Designing a minibinder against HxsD

The target is the His-Xaa-Ser system protein HxsD from Oxalobacteraceae, or possibly one domain of it.

Target sequence: MKMPLVFDENGDVSLYWSLDEARRNIEEIDVRNNEYVAYDAAGRMLTLSVMNDQSIEIKLAEDMPSHAHDLVAALRRYVNSRQARVDLDSLLLVELLQLIDTGKIKN

Starting binder sequence: SENFRAMSPGELRAAIEGKSKRIAELIAEMAVLLAKAASPSASEEEKKEYRKQAVDAEHEKYQTQSQREQAERVLQ

Structure prediction before any mutation:
């Protein structure tokens, strides 16, 4: 599982640099309601579960191919909703993540 | 998609080695494309094309890494 973890809640993107940070910031009700689409930094899908003790389990989805194209599309939509003037088609996934992490959405 | 569970241990090791080689090739291809995009002699259209090719190589790299990890899990 490669950091940061990316959580897309209906176009509202959050980055977490550890499993503990993600667990502290995501909510059980939103997990139960399937409100998140989640990836690692390589675009692999994450499976989210609420356990019997109400803790949240975060795992790589088993036997899933990389969804890097879907992750890039989600990040582009998020950046475009905040700054429409960046040519995002020519940014690497790692560069998109850096823009969001530093808050530098402009070139 | 590849069926690693149908492979022998020898076939799995060969697949893992092949994917490791492909990942190294994609990293080198990305470095070359990004260097071409950084060239002062590249037009804006050329820069965009080189970077789009680097983005495509990056996506294939992540796909290949995921496949290699899958094969490694089956081999264990």
């Amino acid at each position: 599982m490669k950091m940061p973890l990316v959580f897309d809640e209906n176009g509202d993107v959050s980055l977490y640099w550890s499993l503990d940070e993600a667990r502290r910031n995501i909510e059980e009700i939103d997990v139960r309601n399937n409100e998140y689409v989640a990836y690692d930094a390589a675009g692999r899908m994450l499976t989210l579960s609420v356990m019997n003790d109400q803790s949240i389990e975060i795992k790589l989805a088993e036997d899933m191919p990389s969804h890097a194209h879907d992750l890039v599309a989600a990040l582009r939509r998020y950046v475009n909703s905040r700054q429409a003037r960046v040519d995002l088609d020519s940014l690497l996934l790692v560069e998109l993540l850096q823009l969001i992490d530093t808050g530098k959405i402009k070139n | 998609s590849e069926n690693f569970r149908a492979m022998s241990p020898g076939e799995l090791r060969a697949a893992i080695e092949g994917k490791s080689k492909r990942i190294a090739e994609l990293i080198a291809e990305m470095a070359v494309l990004l260097a071409k995009a950084a060239s002062p002699s590249a037009s804006e259209e050329e820069k965009k094309e080189y970077r789009k090719q680097a983005v495509d190589a990056e996506h294939e790299k992540y796909q290949t890494q995921s496949q290699r990890e899958q094969a490694e899990r089956v081999l264990q």

Every structure and binding outcome here comes from prediction, and nothing was measured.

The first candidate changes Val55 to Ile, in the binder's second helix, and is predicted to improve binding. Valine rests against the target's Leu92, while isoleucine, one carbon larger, also reaches Ser90 and Leu91. That broader fit seems to outweigh the loss of a salt bridge between binder Lys48 and target Asp87. This candidate becomes the reference, the design on which new substitutions are made and judged.

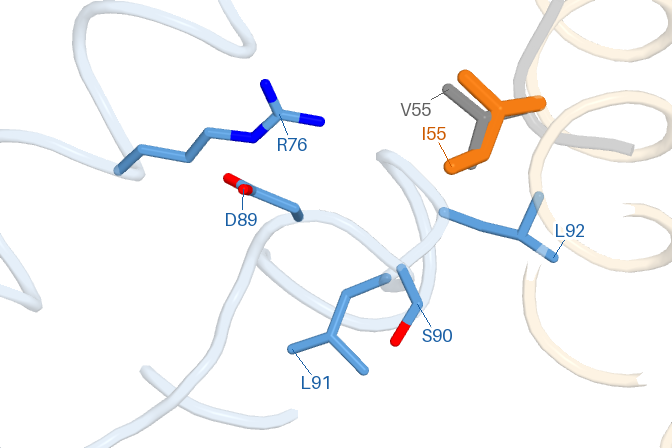
Val55 to Ile beside target Ser90, Leu91 and Leu92, with the old side chain gray, the new one orange and target residues blue. Throughout, dashed lines are the polar contacts of just the one model drawn; only those that persist from model to model count as bonds in the text.

Next, Leu34 to Val in the first helix comes with Ile55 to Met and Arg73 to Leu in the second. The predicted effect is negative, and the reference stays. The shorter Val34 nearly loses the target's Leu92, and Met55 trades target Leu91 for Asp89. Position 73 has no lasting contact in either form. Looser packing around Leu92 is a plausible cause, though no single substitution can be blamed.

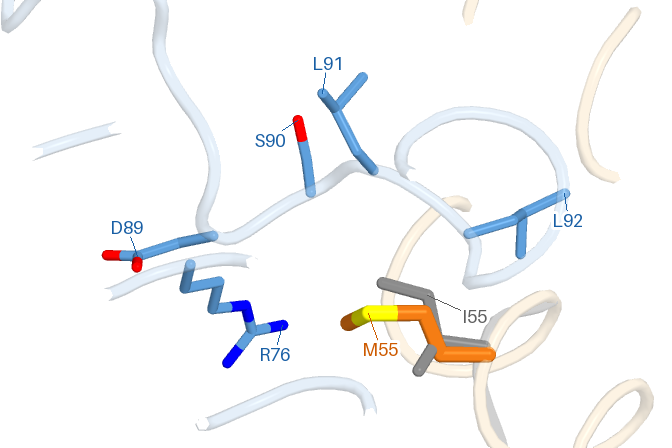
Ile55 to Met, with target residues Asp89 through Leu92.

Changing His59 to Phe, in the second helix, makes predicted affinity rise. Histidine lies against Ala68 and His69 on a target helix and hydrogen bonds to the latter. Phenylalanine gives up that bond but keeps both neighbors and adds Val72, suggesting that this patch values a nonpolar ring above the polar link. Phe59 is carried forward.

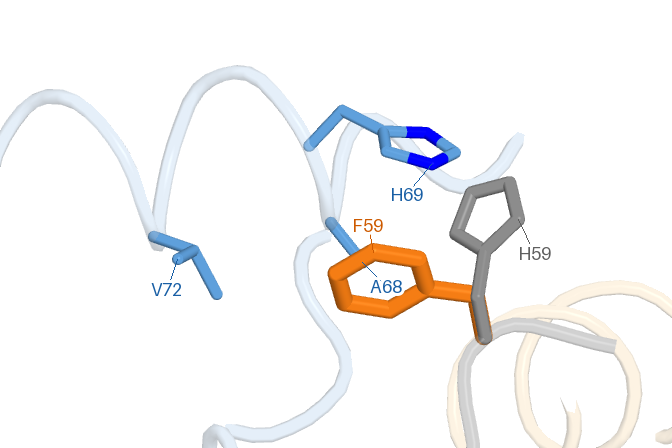
His59 to Phe, facing target Ala68, His69 and Val72.

Met30 to Ile in the first helix, paired with Ser66 to Val in the second, underperforms badly in silico and is dropped. In the reference, Met30 grazes target Leu92 and Ser66 hydrogen bonds to the backbone of target Met64. Valine has no hydroxyl to make that bond, but the candidate cannot be placed reliably on the target, so the cause is uncertain.

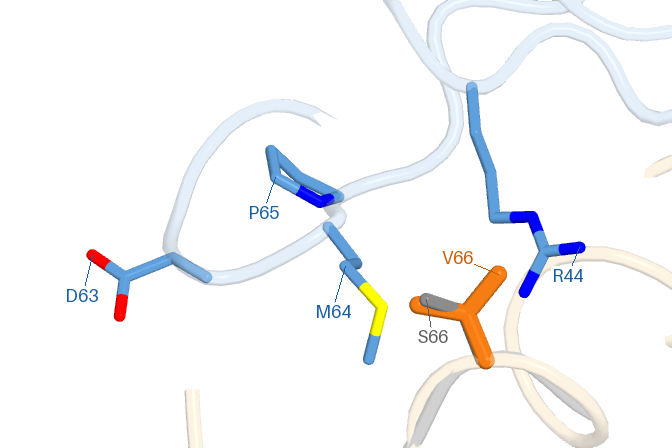
Ser66 to Val, laid onto the earlier design's pose near target Arg44 and Met64.

Another candidate combines Ser66 to Val with Gln70 to His, one turn further along. Predicted binding is reduced, so neither is adopted. Val66 exchanges serine's hydrogen bond for contact with target Arg44, Pro65 and Ser66. His70 still meets target Asp63, but loses glutamine's bond to its backbone and the contact with Met64. The new packing may not repay the bonds lost from this loop.

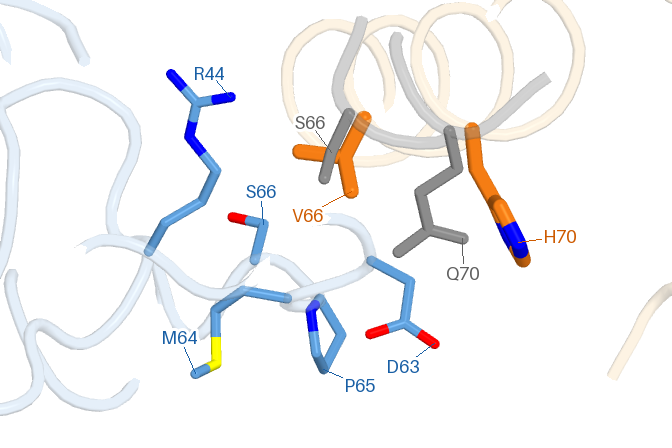
Ser66 to Val and Gln70 to His, with target Arg44 and the loop from Asp63 to Ser66.

With Tyr62 to Ile, in the second helix, alongside Ser66 to Val, the predicted effect is positive. Tyrosine touches target Lys2, Ala42 and Leu93, whereas the compact isoleucine sits against Ala42 and Ala68. Val66 leans on target Arg44 in place of the Met64 bond, and binder Gln70 eases away from Asp63. Positions 62 and 66 are a helical turn apart, so valine may fit better with a smaller neighbor. Both substitutions enter the reference.

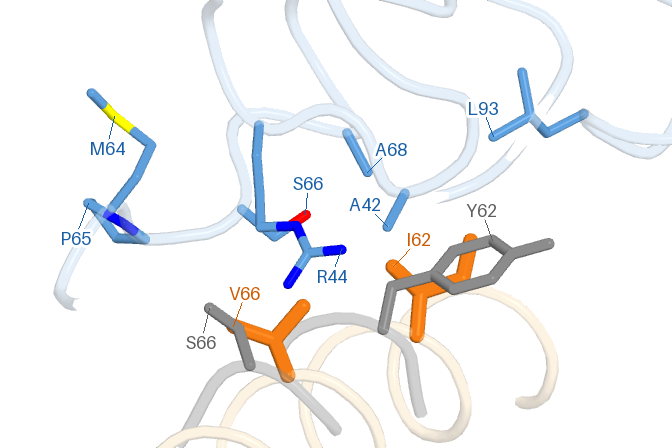
Tyr62 to Ile and Ser66 to Val, among target Ala42, Arg44, Ala68 and Leu93.

Phe59 to Tyr with Ile62 to Asn is predicted to impair binding severely, and the pair is discarded. No dependable complex emerges. Both substitutions put polar groups where the reference meets the target's nonpolar Ala42, Ala68 and Val72, and burying such groups without partners could be costly.

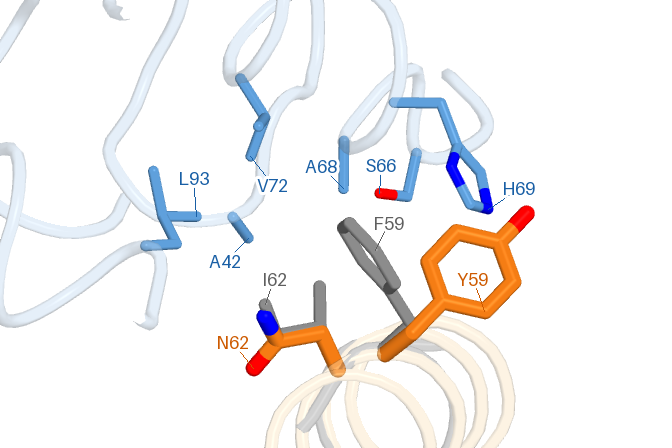
Phe59 to Tyr and Ile62 to Asn, overlaid on the earlier pose by target Ala42, Ala68, His69 and Val72.

Gln70 to His on its own leaves predicted binding essentially unchanged. Glutamine now only skims the target loop from Glu62 to Pro65, so there is probably little to lose. Histidine settles against Asp63 without evident benefit, and the reference keeps Gln70.

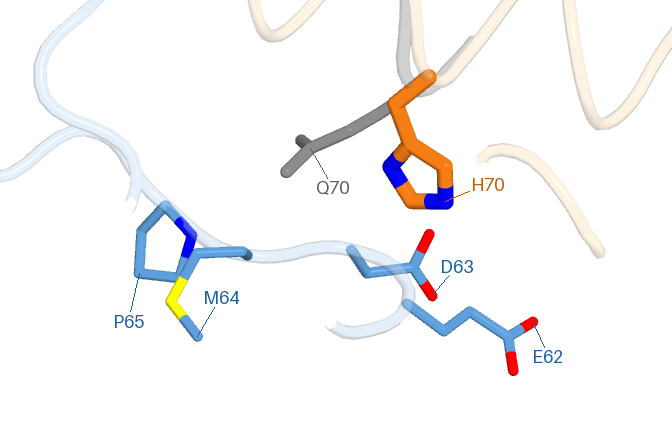
Gln70 to His beside the target loop from Glu62 to Pro65.

Met30 to Ile, joined by Glu49 to Gln and Gln63 to Glu in the second helix, has a roughly neutral predicted effect. Ile30 makes lighter contact with target Leu92 than methionine does, Glu63 just brushes target Ser66, and position 49 stays out of the interface. The reference stands, although Ile30 appears tolerable in this company.

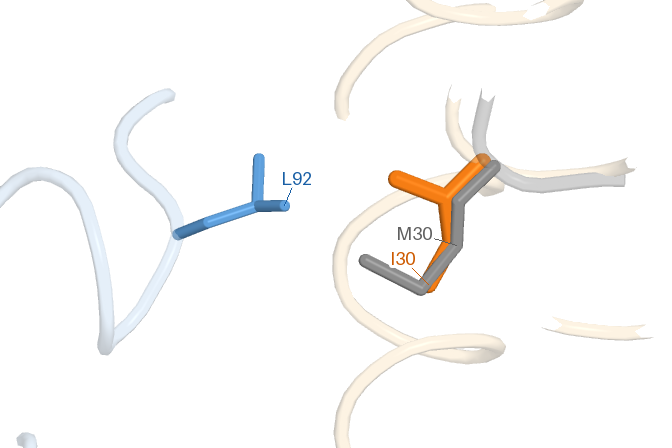
Met30 to Ile next to target Leu92.

When Ile55 changes to Gln, predicted affinity holds about level. Glutamine keeps contact with target Ser90 and Leu92 and hydrogen bonds to the backbone of Asp89 and Leu91, while binder Met30 loses its packing against Leu92. The new bonds may offset the loss of nonpolar contact. Ile55 stays.

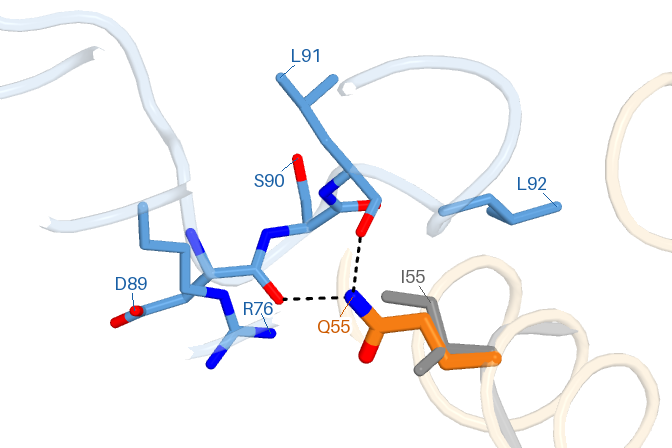
Ile55 to Gln, with target Asp89, Ser90, Leu91 and Leu92.

Next door, Ala54 to Val makes predicted affinity fall sharply. Alanine sits just within reach of target Leu92, and the valine candidate has no convincing docked arrangement. There may be too little room for a branched side chain, and valine is also less suited to a helix. Ala54 is retained.

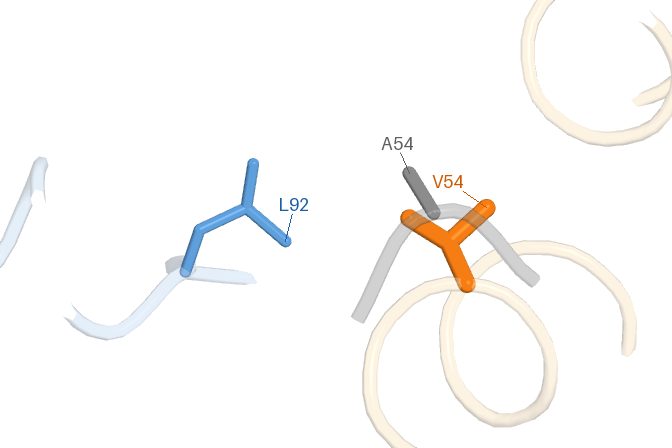
Ala54 to Val near target Leu92.

The combination of Leu34 to Ile, Phe59 to Ser and Ile62 to His has a strongly negative predicted effect and is set aside. Its position on the target is unresolved. Serine removes the ring covering target Ala68, His69 and Val72, histidine brings polarity to Ala42, and isoleucine reshapes a side chain that meets Leu92. Any of these could contribute.

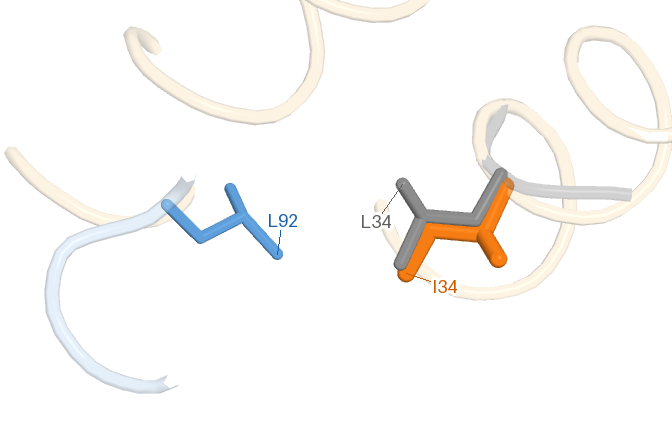
Leu34 to Ile, placed on the earlier design's pose beside target Leu92.

A candidate with Lys61 to Met, Gln63 to Glu and Gln70 to His, all in the second helix, outperforms the reference in silico. Position 61 makes no persistent target contact before or after, Glu63 gains a glancing one with target Ser66, and His70 rests on Asp63. These contacts do not explain the gain, since both also appeared in neutral candidates. All three substitutions are carried forward together.

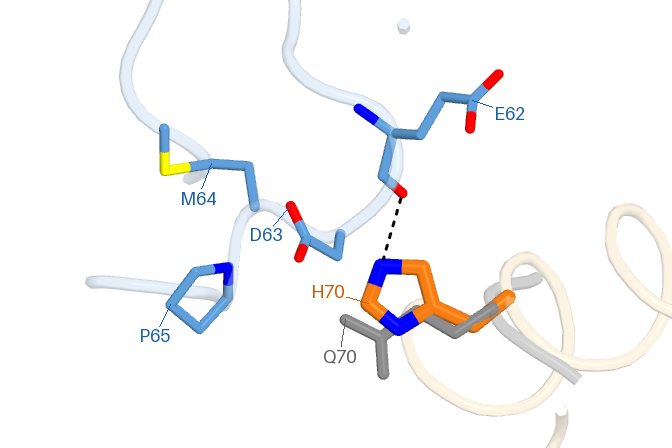
Gln70 to His, with target Glu62, Asp63, Met64 and Pro65.

Changing Val66 to Ser greatly reduces predicted binding. Serine recovers its bond to the backbone of target Met64 but gives up the contact with Arg44. Elsewhere, binder Arg73 stops packing against target Glu62, and binder Arg5 gains a salt bridge with target Asp63. With Ile62 present, valine's packing seems worth more than these polar links, and Val66 stays.

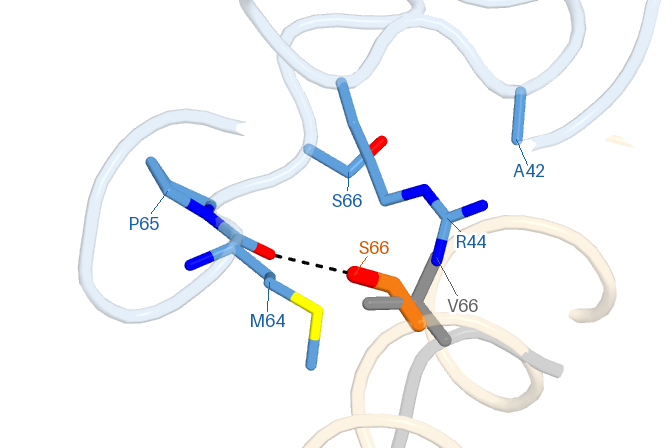
Val66 to Ser, near target Arg44 and Met64.

Met30 to Tyr is predicted to impair binding by a wide margin. Both side chains lie against target Leu92, so the contacts offer no explanation. Perhaps the bulky ring fits less easily than methionine or isoleucine. The reference keeps Met30.

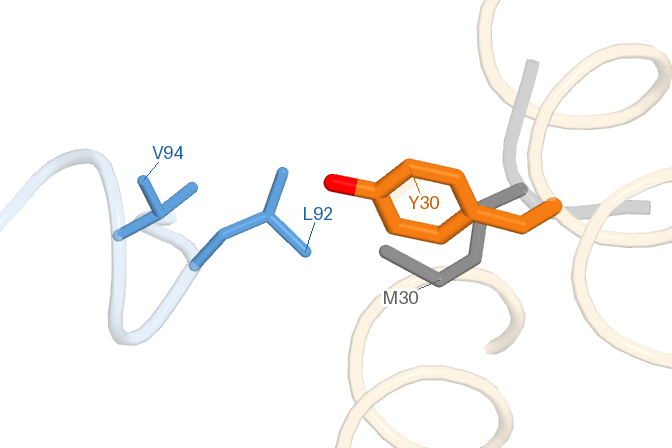
Met30 to Tyr, with target Leu92 and Val94.

With Ile62 to Tyr, predicted affinity falls steeply, and Ile62 is retained. Tyrosine keeps target Ala42 and Ala68 and adds Leu93, while binder Val66 gains target Ser66. However, binder Met30 and His70 lose their packing against Leu92 and Asp63, respectively. The ring may shift the binder, and every candidate pairing Tyr62 with Val66 has underperformed.

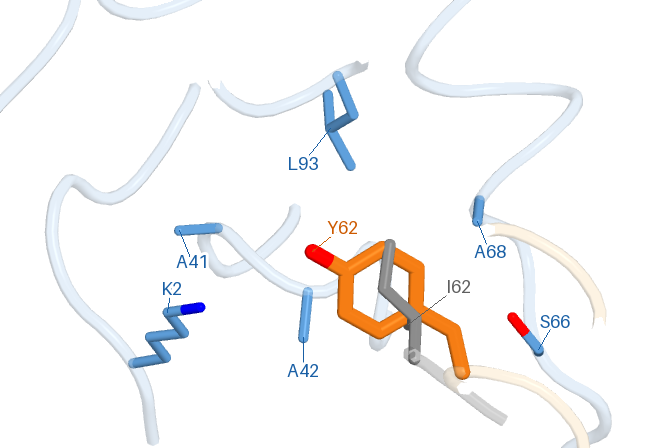
Ile62 to Tyr among target Ala42, Ala68 and Leu93.

Lys48 to Ala, Glu58 to Asp and Phe59 to His, all in the second helix, together underperform heavily in silico and are not kept. The candidate yields no trustworthy complex. In the reference, Lys48 only grazes target Asp87 and Ser90, but Glu58 lies against Leu92 and Leu93 and hydrogen bonds to the backbone of Leu93 and Val94. The shorter aspartate may not reach that backbone, and histidine may forfeit target Val72, though the effects cannot be separated.

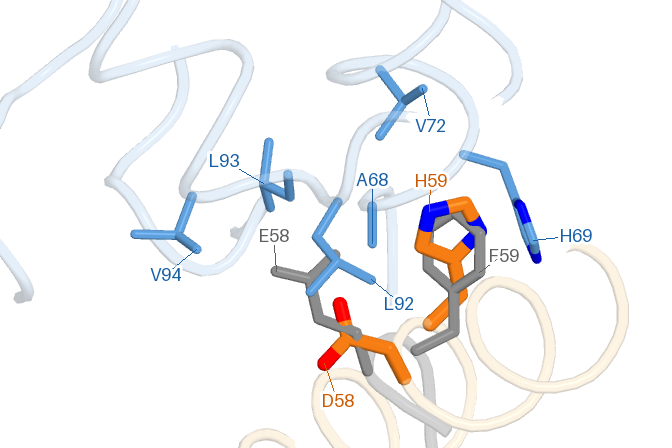
Glu58 to Asp and Phe59 to His, with target Ala68, His69, Val72 and Leu92 through Val94.

The best design overall carries Ile55, Phe59, Met61, Ile62, Glu63, Val66 and His70. Its predicted binding is greatly improved over the start, and its interface is modelled with confidence.

Final binder sequence: SENFRAMSPGELRAAIEGKSKRIAELIAEMAVLLAKAASPSASEEEKKEYRKQAIDAEFEMIETQVQREHAERVLQ

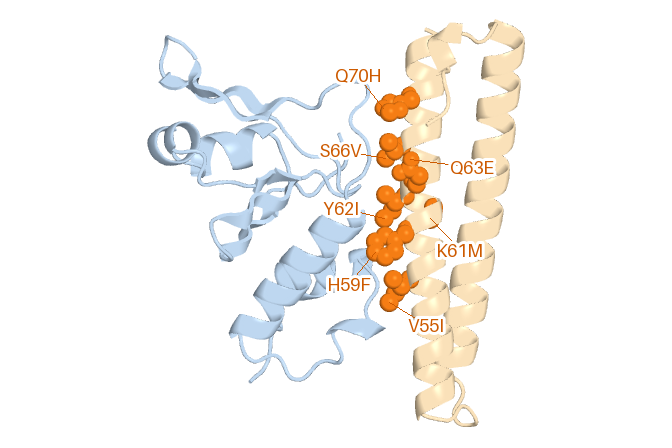
The final complex, with the target pale blue, the binder pale orange and side chains that differ from the start as orange spheres.

The predictions favor a binder that surrounds the target's Leu92 with Met30, Leu34, Ile55 and Glu58. Position 55 does well with isoleucine or glutamine, both of which also reach target Ser90. Polar anchors accompany this packing, though neither was tested alone: binder Glu58 bonds to the backbone of Leu93 and Val94, and binder Arg51 bonds to the Ser90 backbone and pairs with Glu95.

Further along the second helix, they favor nonpolar side chains: Phe59 over target Ala68, His69 and Val72, Ile62 against Ala42 and Ala68, and Val66 against Arg44. Ile62 and Val66 appear to work as a pair. Beyond them, binder Glu69 forms a salt bridge with Arg44, while His70 and Arg73 meet target Asp63 and Glu62. The predictions argue against valine at binder position 54, tyrosine at 30, Tyr62 alongside Val66, and Ser66 alongside Ile62. They also discourage making positions 59 and 62 more polar together.